# Varying a nanobody against a Bacteroidota carrier domain-containing protein

Target, a carrier domain-containing protein from Bacteroidota: MQHRKRIAIYRALRKLGVPRDEITLASKFNKDLHFDEKDWICLLFLVESRLNISIDDAEIHPSDSIRDFVQLIEMGSQQKSFKS

Starting nanobody, numbered sequentially along the chain: EVQLLESGGGLVQPGGSLRLSCAASGRTSSFALMAWFRQAPGKERELVSEIENGGSTSYADSVKGRFTISRDNSKNTLYLQMNSLKPEDTAVYYCNAAELGEGDVIEYWGQGTLVTVSS

Structure prediction before any mutation:
Amino acid sequence: MQHRKRIAIYRALRKLGVPRDEITLASKFNKDLHFDEKDWICLLFLVESRLNISIDDAEIHPSDSIRDFVQLIEMGSQQKSFKS
Amino acid sequence: EVQLLESGGGLVQPGGSLRLSCAASGRTSSFALMAWFRQAPGKERELVSEIENGGSTSYADSVKGRFTISRDNSKNTLYLQMNSLKPEDTAVYYCNAAELGEGDVIEYWGQGTLVTVSS
Repeated sequence: MQHRKRIAIYRALRKLGVPRDEITLASKFNKDLHFDEKDWICLLFLVESRLNISIDDAEIHPSDSIRDFVQLIEMGSQQKSFKS
Repeated sequence: EVQLLESGGGLVQPGGSLRLSCAASGRTSSFALMAWFRQAPGKERELVSEIENGGSTSYADSVKGRFTISRDNSKNTLYLQMNSLKPEDTAVYYCNAAELGEGDVIEYWGQGTLVTVSS
């Protein structure tokens, strides 16, 4: 299960045009990737759609790294119910 | 075209050790994620371990403390060190690699290597 979630996140980042060399666990969405509000909306939509889950925006922080987001999605899906 | 080739499988007694290798060939930029899966006869393929490009690893609960995943980027090779092997580890082990492509992620699979743990 975790493997599929990581692949979905990486696929979403590539679809948004994040360069391959910037997709590292240490990369920060604000500082390194320069995500604005529109980028976040698109990322969440792509991930929620592919995984059929709901992500609480309140758990997302602008200073988060890709690692933080991956951990949120992997842990959140173990604790949240989602509609099939 | 990227090809993954597993090796190192074989017959081993319970308590023994094996080291699996997966050599990647072809057009190989750095893989974002590499993993080992296994499939026992009559069962579904399951994730055993995975390693991120930065070195972060994860393991299935059934193998934690016994198996160690690693990669050698200079040789473009993935390893799985399997210690304290049990009969329930008997399976075909498959290598998986994920490459970041143009607007997508491309997954590659090896053809598998058989591990048999038996007296």

All structures and binding outcomes here are computed predictions, not measurements.

## L33K

In the nanobody's CDR1, L33 rests against target H3, R6 and I7. The lysine variant ranks far lower than the starting design, our first baseline, and has no reliable pose. A positive charge probably fits poorly between the target's arginine and its nonpolar isoleucine.

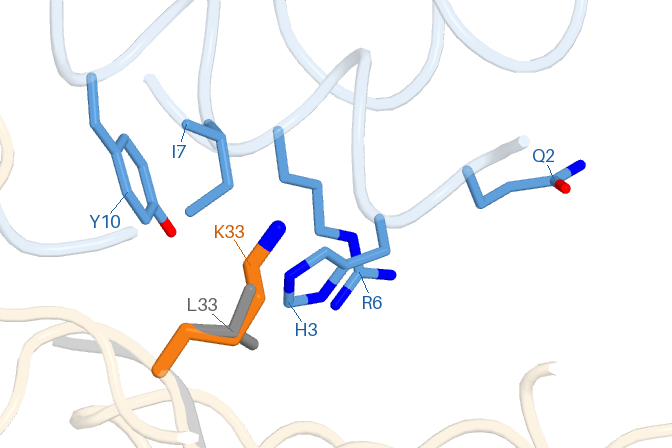
L33K overlaid on the baseline pose near target H3, R6 and I7, with the old side chain gray, the new one orange and target residues blue. Throughout, dashed lines are the polar contacts of just the one model drawn; the text follows the consensus of the predictions, so the two can differ.

## E50S

E50 in CDR2 hydrogen-bonds to target H3 and forms a salt bridge with R6, but lies near the target's like-charged E74. The ranking is essentially unchanged, so the baseline stays. Serine only grazes target R6; relief from repulsion may offset the lost bonds.

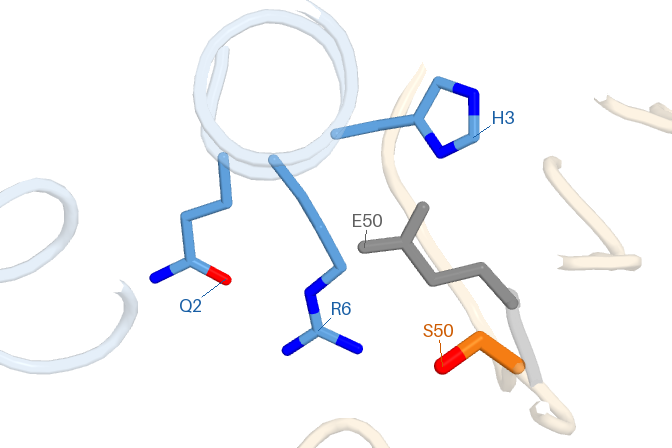
E50S beside target Q2, H3 and R6.

## D104S + V105I

In CDR3, D104 forms a salt bridge with target R11. V105 lies against target I7, Y10 and R11, and its backbone hydrogen-bonds to that arginine. This variant ranks far lower, with no dependable placement. Lost charge pairing or crowding by isoleucine could be responsible.

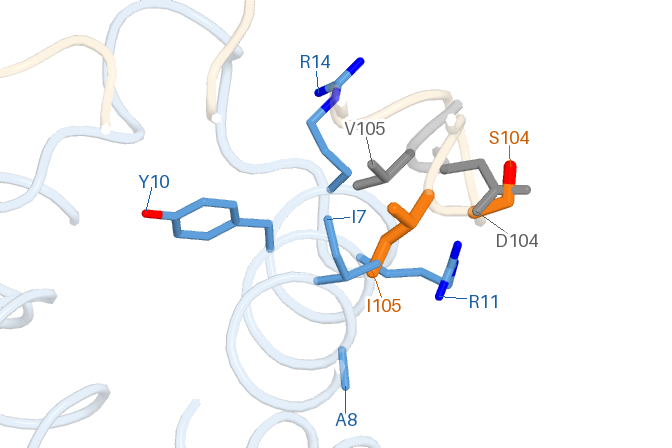
D104S + V105I overlaid on the baseline pose near target I7, Y10 and R11.

## G101S + G103R

The backbone of CDR3's G101 hydrogen-bonds to target R14, while G103 only brushes target R14 and K15. The pair ranks far lower, and its pose is uncertain. Replacing both glycines may restrict the loop, and arginine brings positive charge to an already positive surface.

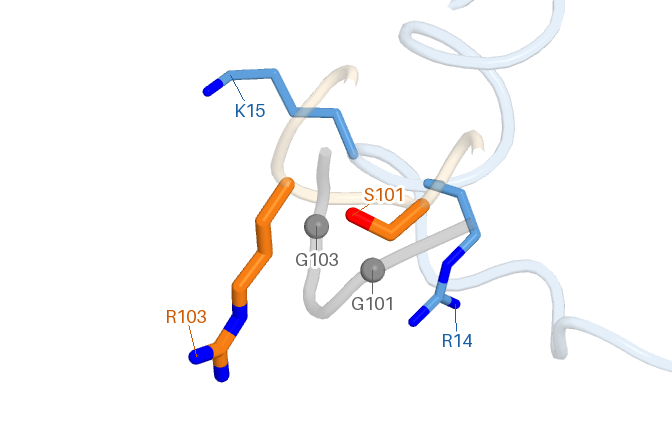
G101S + G103R overlaid on the baseline pose near target R14 and K15.

## V105K + E107I

V105 covers target I7, Y10 and R11, and nearby E107 hydrogen-bonds to target H3 and touches I7. The variant falls far lower in the ranking, without a trustworthy pose. Lysine beside target R11 is a plausible cause, though E107's polar group is lost too.

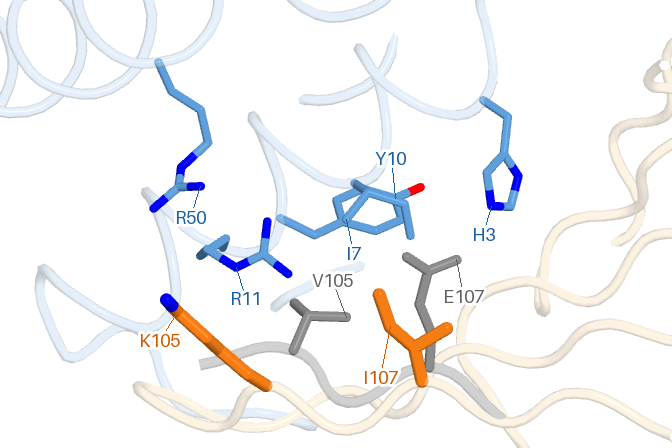
V105K + E107I overlaid on the baseline pose near target H3, I7, Y10 and R11.

## G103Y + D104W

Aromatic rings replace G103, at the fringe of the interface, and D104, the partner of target R11. This variant ranks lower and cannot be placed with confidence. Like the earlier D104S pair, it removes the aspartate, suggesting that the salt bridge matters, though neither variant isolates it.

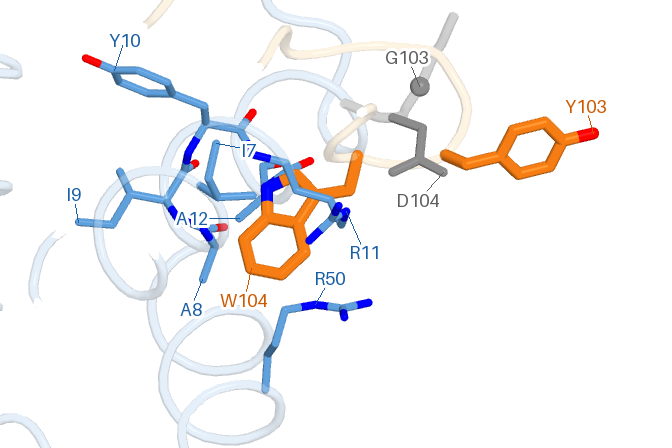
G103Y + D104W overlaid on the baseline pose near target I7, Y10 and R11.

## S30W + E102D

S30 in CDR1 has no lasting target contact, and E102 in CDR3 only skims target R14 and R20. The variant ranks higher and becomes the baseline. W30 now lies against target R20 and D21, D102 grazes target R14, and E107 leaves target I7. The broad tryptophan ring plausibly helps by covering new surface, but its effect cannot be separated from that of E102D.

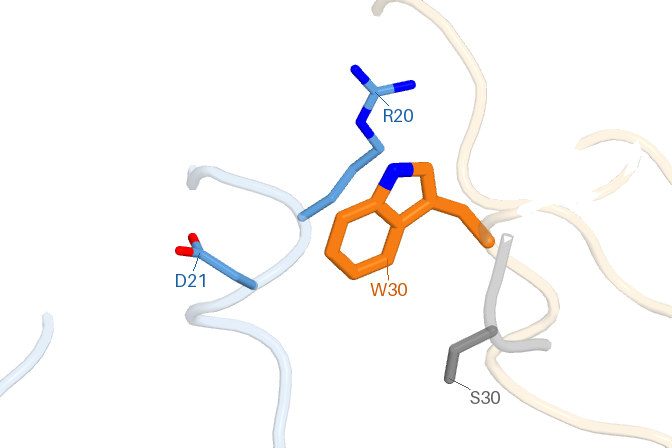
S30W beside target R20 and D21.

## E50L

E50 still touches and hydrogen-bonds to target H3 and pairs with R6. With leucine the design ranks higher, and the change is carried forward. L50 nestles against target Q2, H3 and R6, although L47 loses target M1 and E107 loses its bond to target H3. Since serine made no difference, the gain probably comes from nonpolar bulk filling the site, beyond simply removing the charge.

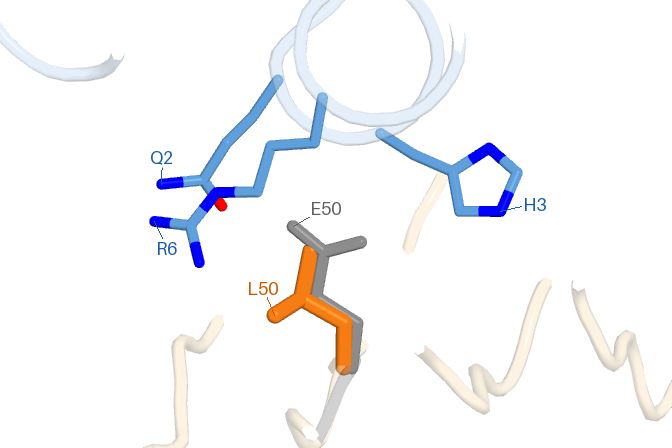
E50L beside target Q2, H3 and R6.

## G101L

G101 reaches target R14 through its backbone. Adding a leucine side chain leaves the design ranked lower. The hydrogen bond survives and F37 gains target M1, but A32 loses its packing on target Y10, and D104 on target R11. Glycine may permit a loop shape that seats the surrounding residues better.

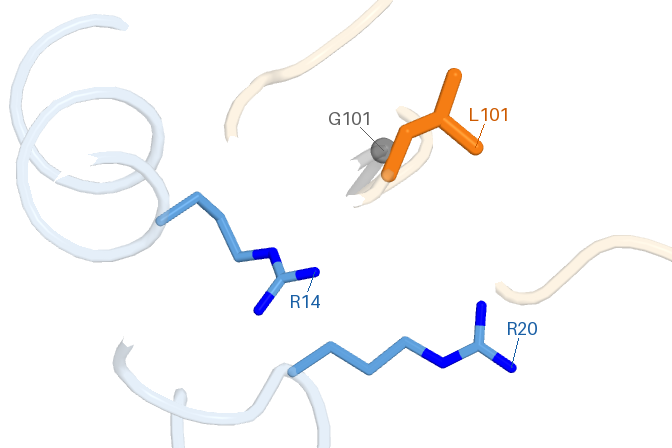
G101L beside target R14 and R20.

## L50Q + G103R

L50 sits against target Q2, H3 and R6, while G103 hardly meets target R14 and K15. Together the changes rank lower. Q50 hydrogen-bonds to target H3, and R103 to the backbone of target K15. E107 regains target H3, while S58 loses its bond to target Q2. The new bonds may not repay the loss of leucine's packing, or the added positive charge may be costly.

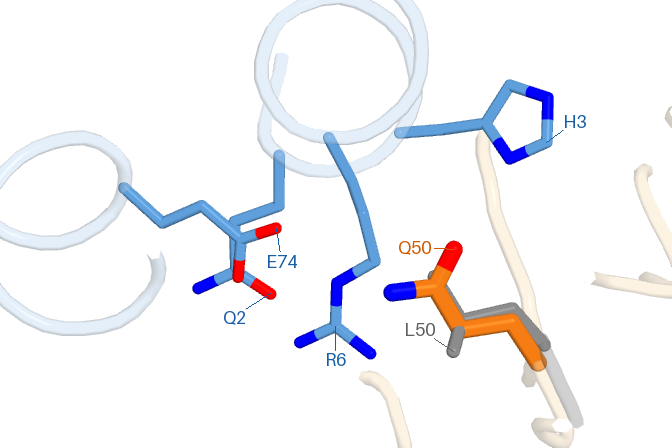
L50Q among target Q2, H3, R6 and E74.

## E52D

E52 in CDR2 forms a salt bridge with target R6, hydrogen-bonds to Y10 and lies against Y10 and L25. Aspartate ranks lower. It retains only the contact with target L25. The charge is the same, so a side chain one carbon shorter probably cannot reach the polar partners.

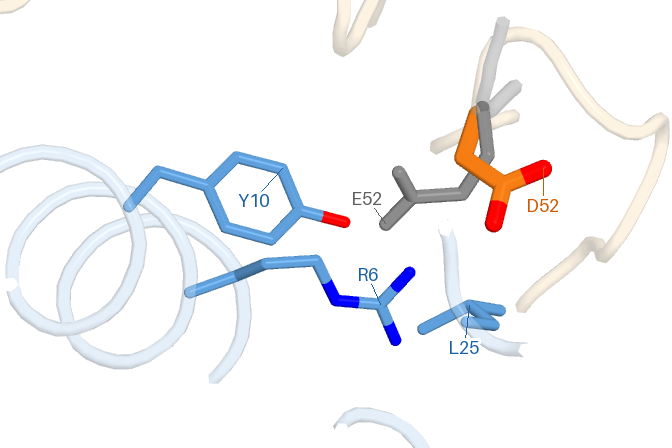
E52D beside target R6, Y10 and L25.

## G103W

G103 makes only glancing contact with target R14 and K15. The tryptophan variant ranks about level with the baseline and is not kept. W103 touches target G17, and the backbone of D102 gains a hydrogen bond to target R14. This edge position evidently has room for bulk, but the added contacts bring no clear predicted benefit.

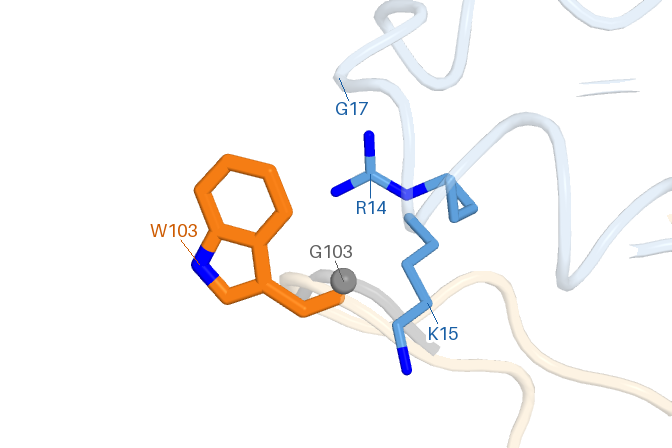
G103W beside target R14, K15 and G17.

## W30Q + L100N

W30 covers target R20 and D21. L100 in CDR3 fits against target R14, R20 and I23, with a backbone hydrogen bond to R20. The variant ranks far lower, and no convincing pose emerges. Both changes swap hydrophobic side chains for amides, probably stripping away the packing around target R20.

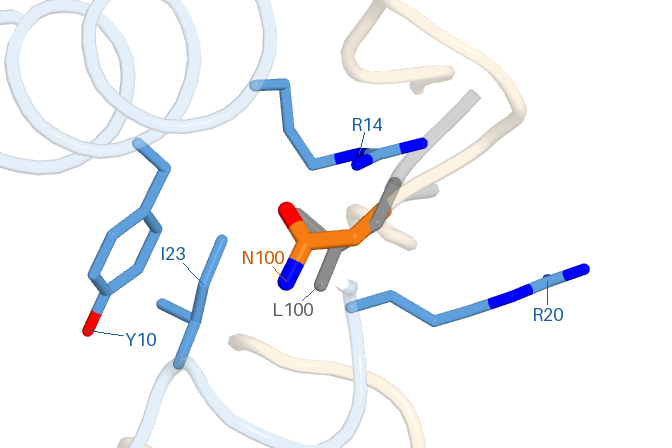
L100N overlaid on the baseline pose near target Y10, R14, R20 and I23.

## F31I + S58E

F31 in CDR1 has no persistent target contact, and S58 in CDR2 hydrogen-bonds to target Q2. Ranking higher, this pair becomes the new baseline. I31 also stays clear of the target, whereas E58 touches target M1 and forms a salt bridge with R6, despite the target's nearby E74.

The neighbors shift too: L33 trades target H3 for R6 and Y10, L47 regains target M1, and L50 leaves target Q2 and R6. The new charge pair is a likely contributor, though I31 could act indirectly by reshaping CDR1.

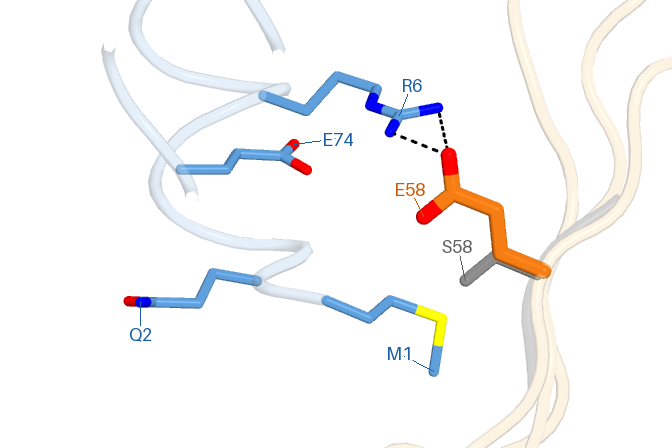
S58E among target M1, Q2, R6 and E74.

## L100M

L100 lies against target R14, R20 and I23. Methionine ranks lower. It keeps those contacts and adds target Y10, but the backbone of G101 loses a hydrogen bond to target R20. The longer, more flexible side chain may nudge the loop out of position.

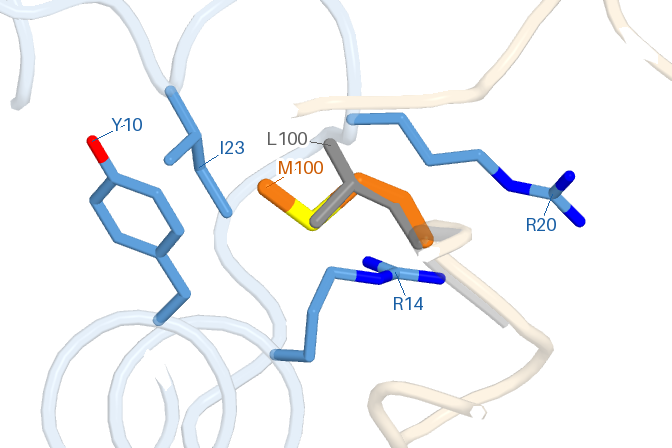
L100M beside target Y10, R14, R20 and I23.

## L33I + L100Y

L33 now touches target R6, I7 and Y10, and L100 occupies the patch at target R14, R20 and I23. The combination ranks lower. Y100 adds target Y10, but I33 loses target I7, which E107 picks up, and A32 loses target Y10. Leucine's shape may suit either site better; as with methionine, reaching target Y10 from position 100 does not accompany a gain.

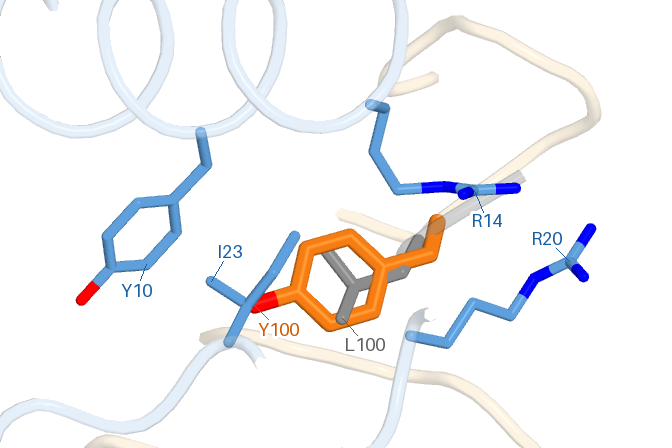
L100Y beside target Y10, R14, R20 and I23.

## W30N + E52D

W30 rests on target R20 and D21, while E52 bonds to target R6 and Y10. This variant ranks lower. N30 keeps only target R20, and D52 turns to target T24 and L25, hydrogen-bonding to the latter's backbone. E58 gains a salt bridge with target R67, but L33 loses target R6, I7 and Y10. E52D was unfavorable alone, so it may explain the drop without any cost from W30N.

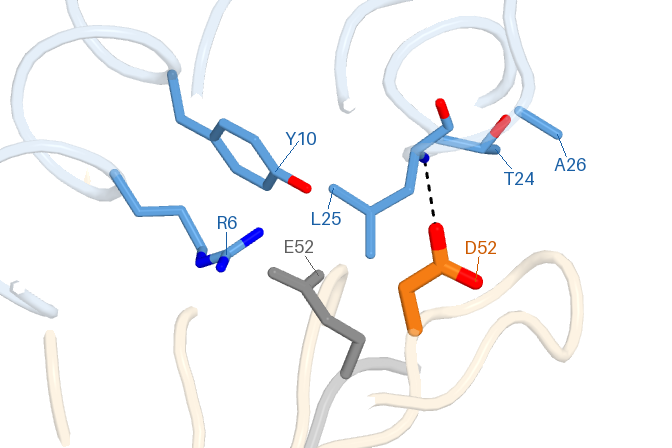
E52D beside target R6, Y10, T24 and L25.

## The resulting design

The best design carries S30W + F31I + E50L + S58E + E102D. It ranks far higher than the start, with a confidently predicted interface.

Final nanobody: EVQLLESGGGLVQPGGSLRLSCAASGRTSWIALMAWFRQAPGKERELVSLIENGGSTEYADSVKGRFTISRDNSKNTLYLQMNSLKPEDTAVYYCNAAELGDGDVIEYWGQGTLVTVSS

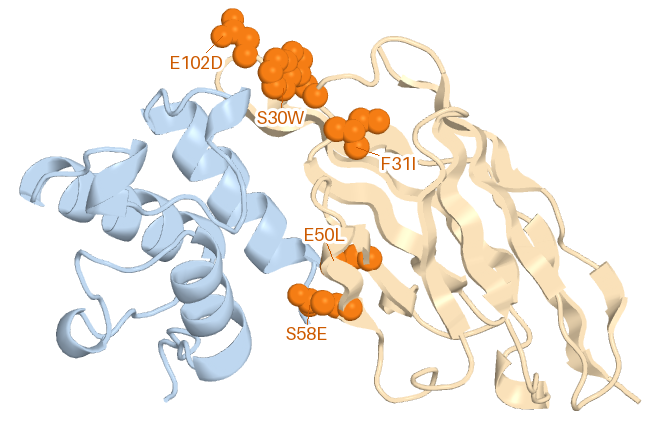
The final complex, with the target pale blue, the nanobody pale orange and side chains that differ from the start as orange spheres.

## What this target wants

The predictions favor a binder that covers the target helix bearing H3, R6, I7, Y10, R11 and R14, combining nonpolar packing with well-placed acids. On the nanobody, L33 and V105 cover target I7 and Y10, while L100 and W30 flank target R20. Leucine is preferred at binder position 50, where it ends up against target M1, and F37, L47 and N96 meet target H3.

The modelled charge pairs join binder E52 and E58 to target R6, and binder D104 to target R11. Position 52 appears to need glutamate's full length, and position 101 favors glycine, whose backbone bonds to target R14 and R20. Support for W30, E58, D104 and V105 is less direct, because each was changed only in combination.

The predictions argue against adding positive charge near this arginine-rich face, putting polar side chains on the main packing sites, or replacing L100 with something longer or bulkier. Extra contacts alone, whether at binder position 100 or at the edge at 103, do not ensure stronger predicted binding.